The target was the FMN-binding domain-containing protein from Amedibacterium intestinale.

Here is its sequence: MEGSAQVTQDNGEITTAKVILKDNKIQEVSIDETVADVDKTKKQLQNSYGMKQASSIGKEWYEQVLFFEDYVKTHGIENIKTDEKGKSVNEDLKTGCTIRVDTFIEAIKQAEMDAKNKK

And here is the starting nanobody, numbered sequentially along its chain: QVQLVESGGGLVQAGGSLRLSCAASGAISRFHITTWFRQAPGKEREFVAAVHSDLDDGTYLPSVKGRFTISRDNAKNTVYLQMSSLKPEDTAVYYCGGRGFVRSGGGILYYYWGQGTQVTVSS

Co-folded model of the target and the binder:
């Protein structure tokens, strides 16, 4: 079952989550975000989004999101804990994703509800 | 092409401090990344520090970490480089570069570079 949802961040940028559920578990997940006044998303911009050089782990936004997506497929979202800035405090997740993830988690929860409500 | 304007350079004794500013023209709605580079005579341009709008902290060249701090003032569309405990080897022309978006939209990501500001640290 497929679901989708959007969460608007404080800066007006929009997080979109898409999920495929099987047996009430996340089988697939996709996260992307808009950039204000730009026709391309952060995933579409890839290295042109320009985070890599300023990242403490040397990873671009899209690379960290792909790591997060893979983490979610393996571990789910239930045990992901965040600090007051929305960044994960889980040591295994932090090896590949140090960006804000609280809006990703919220968008995924809403996408799960969307998938379940389409019955 | 819109330019970034660096200011705050000058002559300072070793151990001193300076604050460099990097201000964008009004045509840019915001930067999402700003980078400071420096170039000493006879040397290649080197990365000094960077900050991204999605990140709380910047990154730094190892030799300046703990002495330099990059920060942002979003209201003024300005990025600062606070330099402390300056050494003669910090003597260089300092440049800011950035990526930003045209205020009127269109989704075009532009690169902007300044003309540089001279920092001279005397022993």
């Amino acid at each position: 079952m497929e679901g989708s949802a959007q969460v608007t961040q404080d800066n007006g940028e929009i997080t979109t989550a898409k999920v495929i559920l099987k047996d009430n578990k996340i089988q697939e997940v996709s996260i992307d975000e808009t950039v204000a006044d730009v026709d391309k998303t952060k995933k579409q911009l890839q290295n042109s989004y320009g985070m890599k050089q300023a990242s403490s782990i040397g990873k671009e936004w899209y690379e960290q999101v792909l790591f997060f997506e893979d983490y979610v497929k393996t571990h789910g979202i239930e045990n992901i804990k965040t600090d007051e800035k929305g960044k994960s405090v889980n040591e295994d997740l932090k090896t590949g994703c140090t960006i804000r993830v609280d809006t990703f988690i919220e968008a995924i929860k809403q996408a799960e509800m969307d998938a379940k409500n389409k019955k | 092409q819109v330019q970034l304007v660096e200011s705050g350079g000058g002559l300072v004794q070793a151990g001193g401090s300076l604050r460099l500013s990097c201000a964008a023209s009004g045509a840019i709605s915001r930067f999402h990344i700003t980078t400071w580079f420096r170039q000493a005579p006879g040397k290649e341009r080197e990365f000094v520090a960077a900050v991204h709008s999605d990140l709380d902290d910047g990154t730094y060249l190892p030799s300046v970490k703990g002495r330099f701090t990059i920060s942002r003032d979003n209201a003024k569309n300005t990025v600062y480089l606070q330099m402390s405990s300056l050494k003669p080897e910090d003597t260089a022309v300092y440049y800011c570069g950035g990526r930003g978006f045209v205020r009127s939209g269109g989704g075009i990501l532009y690169y902007y570079w300044g003309q540089g500001t001279q920092v001279t640290v005397s022993s």

Every structure and outcome you will hear about was predicted from a computer model of the interface, and none was measured.

Let's begin in the binder's CDR2, with D54->Y and D56->E. D54 formed a salt bridge with target K42, hydrogen-bonded to Y49 and lay against Y49 and M51, while D56 paired with target K85 and K87. This variant ranked worse than the start and was dropped. It could not be placed reliably on the target, so we can only infer a reason: tyrosine gave up a charge, and glutamate kept one but changed its reach.

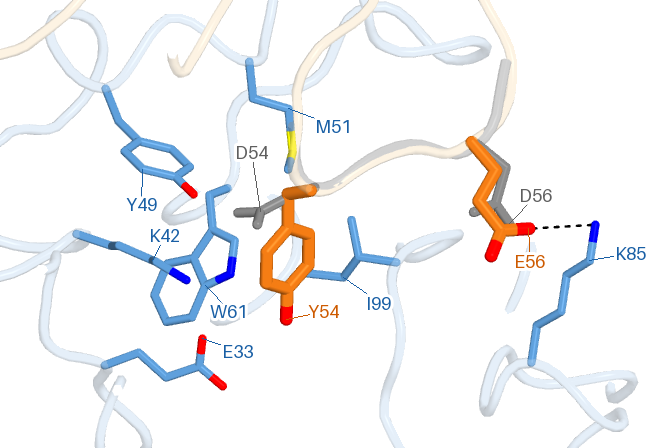
D54->Y and D56->E, with old side chains in gray, new ones in orange, and target residues including K42, Y49 and K85 in blue. The close-ups each come from a single predicted structure, whose polar contacts are dashed; some don't hold up in repeat predictions, and the text doesn't count them.

Over in CDR3 came F101->Y and R103->K. F101 rested on target V35 and V38, and R103 just grazed target D37. The ranking hardly moved, so the start remained the running best. Y101 kept V38 but lost V35, K103 made a salt bridge with D37, and binder R99 reached target G50 and the backbone of N47. Gains and losses may have cancelled.

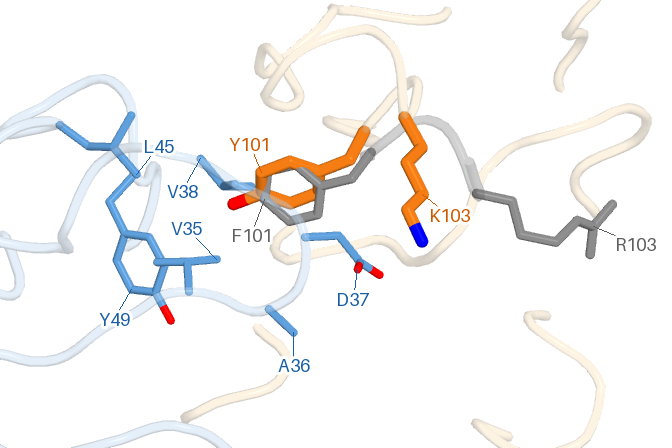
F101->Y and R103->K beside target V35, D37 and V38.

The next variant combined S29->F with D56->Q. S29, in CDR1, had no lasting contact with the target, whereas D56 held those two target lysines. The pair ranked worse and was set aside. No dependable pose emerged. Removing a negative charge beside K85 and K87 was a plausible cost, though the phenylalanine could also have contributed.

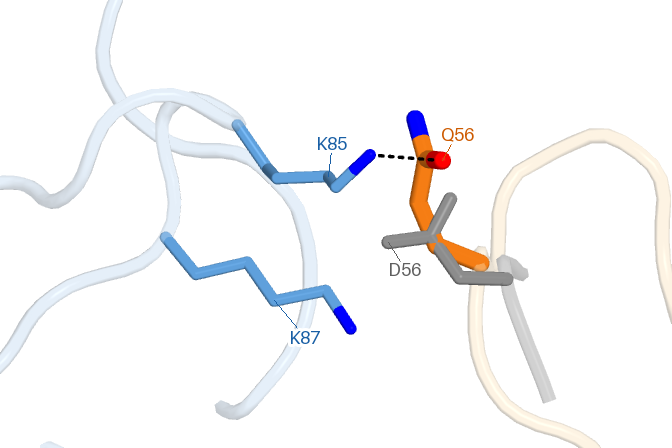
D56->Q with target K85 and K87.

Now consider S53->R, at a CDR2 position where serine made no consistent contact. It ranked better and became the running best. The arginine formed a salt bridge with E13, on a target strand, and a hydrogen bond to target Y49. Its length and positive charge apparently reached partners that serine could not, outweighing both the nearby positive charge of target K42 and the loss of binder F101's contact with V35.

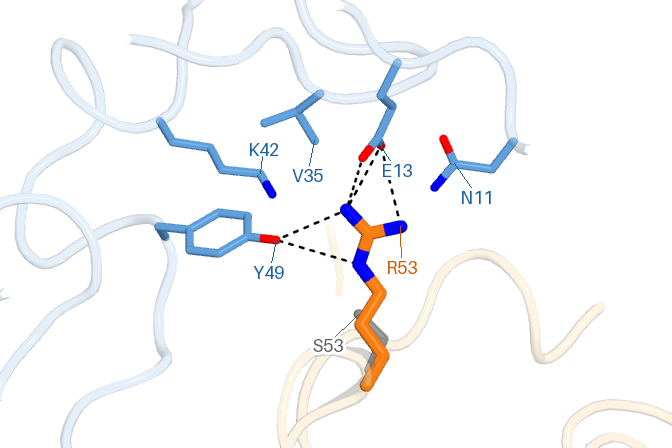
S53->R among target E13, K42 and Y49.

With R53 in place, L55->V and G107->I were tried. L55, in CDR2, nestled against target M51, A54 and S55, and G107, in CDR3, skimmed target V38 and L45. The result ranked worse, and neither was kept. V55 touched target M51 and I99, and I107 met L45. Despite some gains nearby, binder F47 and A50 came away from target Q53 and A54. Perhaps the shorter valine fitted that stretch less well.

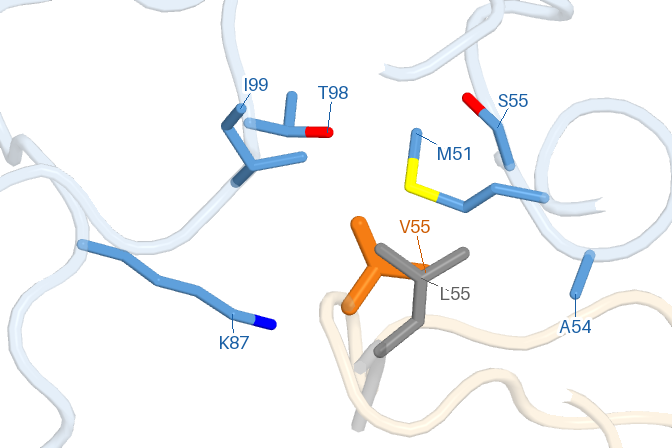
L55->V near target M51, A54, S55 and I99.

Then came two CDR2 neighbors, A50->S and V51->W. A50 sat against target Q53 and A54, and V51 lightly brushed A54. This variant ranked far worse and was discarded. Neither new residue held a contact, binder T59 lost its hydrogen bond to the target Q53 backbone, and binder D56 lost its salt bridge to K85. A polar group in a snug spot, a bulky ring next door, or both may have shifted the loop.

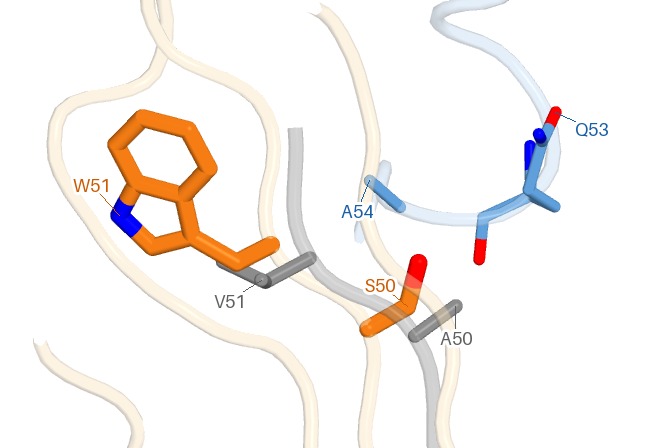
A50->S and V51->W with target Q53 and A54.

What about T59->V with G106->W? Besides making that backbone hydrogen bond, T59 leaned on target A54 and S55, while G106, in CDR3, was at the fringe of target D39 and K40. The variant ranked worse, leaving the running best unchanged. V59 preserved the packing, W106 only grazed K40, and binder F47 lost target Q53. Valine has threonine's shape without its hydroxyl, so the missing hydrogen bond was a likely cost, although it was not tested alone.

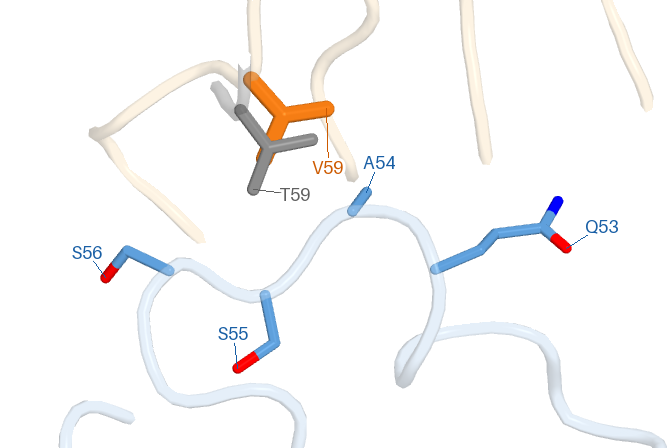
T59->V alongside target Q53, A54 and S55.

Another variant carried I33->L in CDR1 and H52->V in CDR2. I33 contacted target A54, and H52 lay against target Y49 and M51. It ranked worse and went no further. L33 made only glancing contacts, and V52 touched M51 and A54 but not Y49. The binder also lost T59's hydrogen bond and D56's salt bridge to K87. Possibly a small branched side chain could not replace a flat ring against the tyrosine.

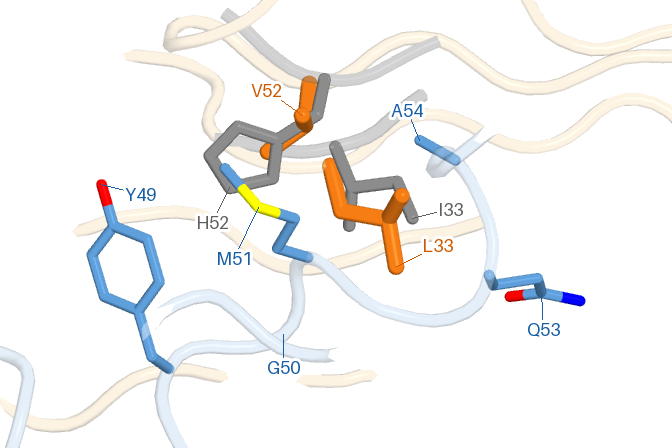
H52->V and I33->L around target Y49, M51 and A54.

Back in CDR3, L109->P replaced a leucine that scarcely reached target S48. It ranked about level with the running best and was not adopted. Proline made no stable contact, although binder H32 met target Y49 and binder R99 hydrogen-bonded to the S48 backbone. The leucine seemed to have been contributing little.

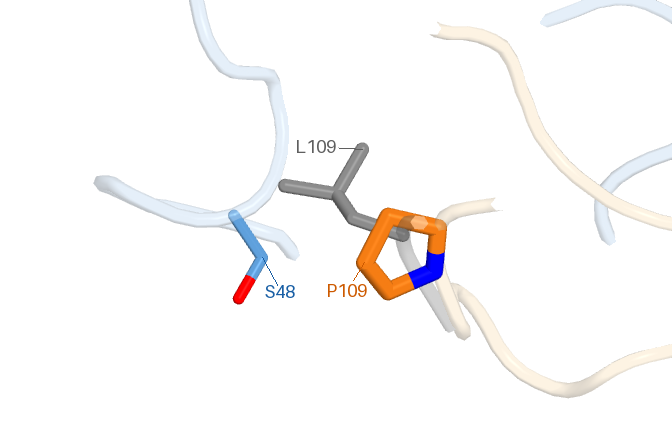
L109->P next to target S48.

Next, take R53->Q with D54->W. R53 paired with target E13, D54 paired with target K42, and both hydrogen-bonded to Y49. Far worse was how this one ranked, and it was rejected. There was no trustworthy pose to inspect, but the substitutions removed two complementary charges and added a large ring, any of which could have disrupted the fit.

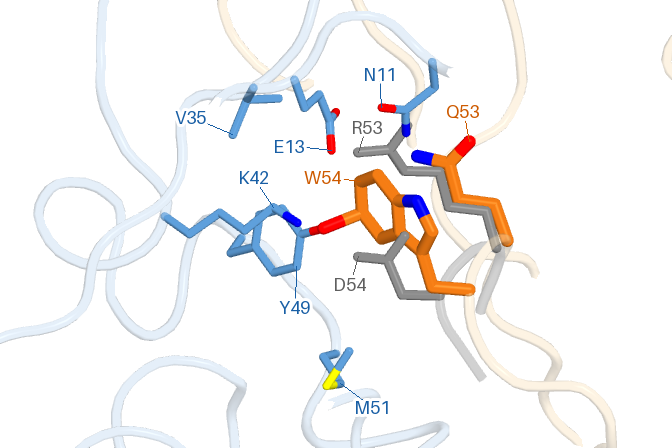
R53->Q and D54->W with target E13, K42, Y49 and M51.

G58->N was then paired with F101->Y. G58, in CDR2, had marginal contact with target A54, and F101 now lay against target V38, L45 and Y49. The variant ranked far worse, so the running best stood. Its placement was too uncertain to read contacts from. Since Y101 had been tolerated earlier, suspicion fell on losing glycine's small size and backbone freedom, though that earlier variant differed in other ways.

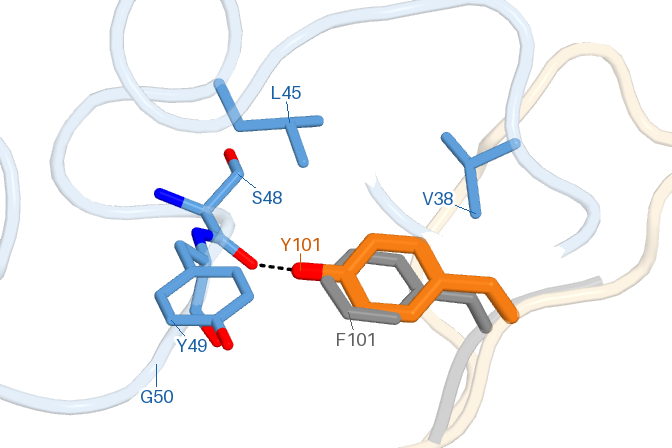
F101->Y among target V38, L45 and Y49.

D57->E lengthened an acidic CDR2 side chain that only brushed target A54. The ranking was essentially unchanged, and aspartate stayed. Glutamate made the same faint contact, suggesting that the extra reach found no partner.

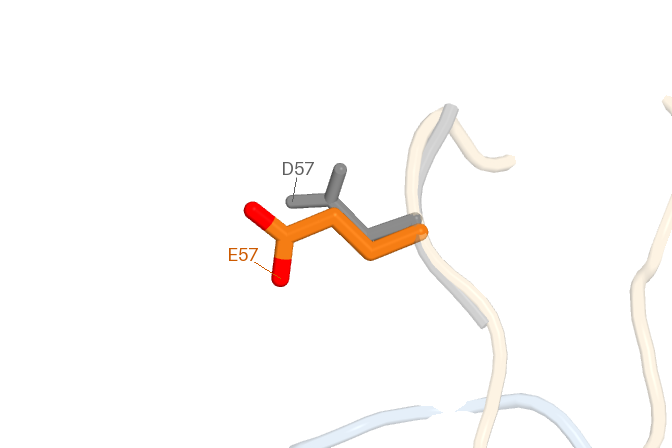
D57->E, with no target residue near enough to draw.

V102->S changed a CDR3 residue with no regular target partner. This variant ranked about the same and was not carried forward. Serine found no partner either, and although binder F101 lost target Y49, position 102 appeared to matter little.

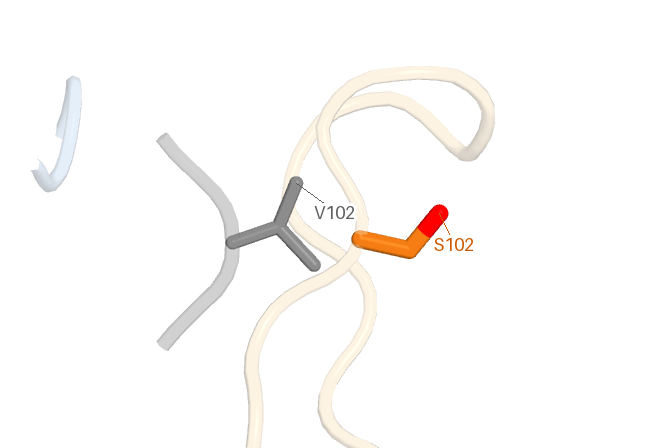
V102->S, with the old binder overlaid on the new pose and no target residue close enough to show.

I33->L returned, this time with G100->S in CDR3. I33 rested on target A54, while G100 had no persistent contact. Together they ranked better, and both joined R53 in the running best. L33 merely skimmed target G50, Q53 and A54, and S100 stayed unengaged, but binder H32 gained target Y49 and F101 regained V35. Those gains had also appeared in variants that ranked worse, so the contacts did not really explain the result. A subtle change in loop shape was one possibility.

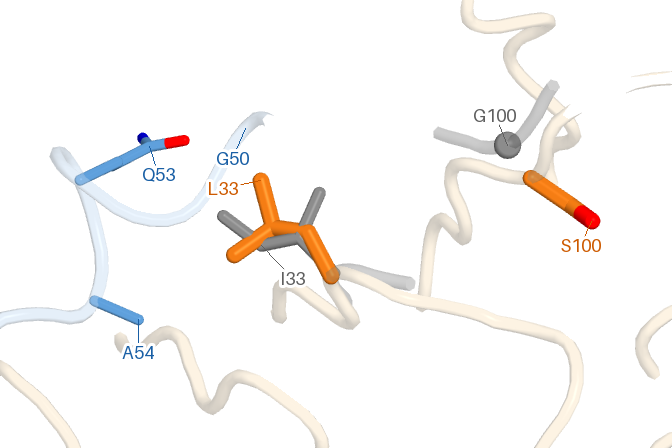
I33->L and G100->S near target G50, Q53 and A54.

On that background came F101->L and L109->P. F101 spread across target V35, V38, L45 and Y49, and L109 lightly touched target S48, Y49 and G50. The variant ranked better, and both substitutions were kept. L101 retained only Y49, and P109 had no steady partner, so added packing at these positions was not the explanation. Proline alone had made little difference earlier, hinting that leucine or the combination suited CDR3's shape, but the background had changed too.

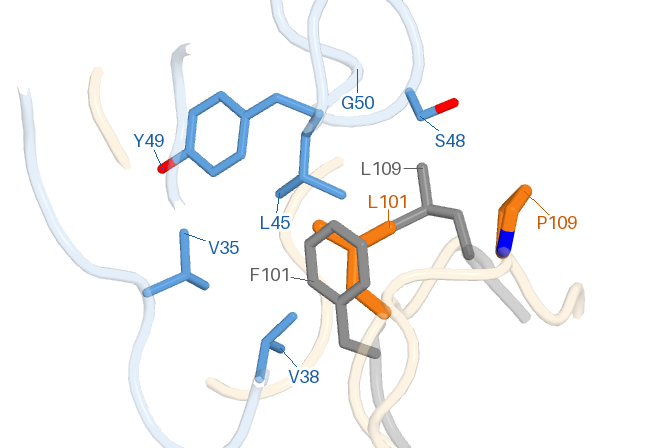
F101->L and L109->P with target V35, V38, L45, S48 and Y49.

That gave the overall best design, carrying I33->L, S53->R, G100->S, F101->L and L109->P. It ranked far better than the start, with moderate confidence in its predicted interface.

Here is its sequence: QVQLVESGGGLVQAGGSLRLSCAASGAISRFHLTTWFRQAPGKEREFVAAVHRDLDDGTYLPSVKGRFTISRDNAKNTVYLQMSSLKPEDTAVYYCGGRSLVRSGGGIPYYYWGQGTQVTVSS

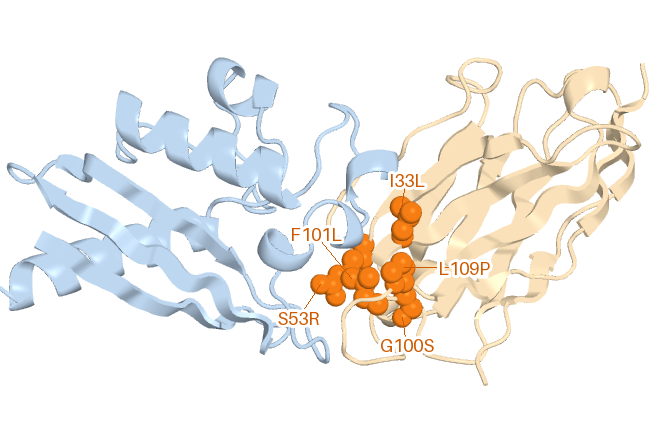
The whole final complex, with the target in pale blue, the binder in pale orange and side chains that differ from the start as orange spheres.

So what did this target want? The predictions favored an interface carried by CDR2, with charges matched to their partners: a long, positive arginine at binder position 53 for target E13, and aspartates at 54 for target K42 and at 56 for target K85 and K87. Target Y49 was the hub, taking hydrogen bonds from binder R53 and D54, packing from H32, H52 and L101, and a backbone hydrogen bond from R99. Along the target stretch from M51 to S55, the favored binder residues were a small alanine at 50, a hydrophobic leucine at 55, and a threonine at 59 able to hydrogen-bond to the backbone.

The predictions disfavored variants that removed those charges, put large aromatics at binder positions 51 or 54, placed valine at 52, 55 or 59, or replaced the glycine at 58, though each of those substitutions came with a second one. CDR3 was more forgiving, and there the predictions favored S100, L101 and P109, together with L33 in CDR1, even though these residues touched the target less than the ones they replaced.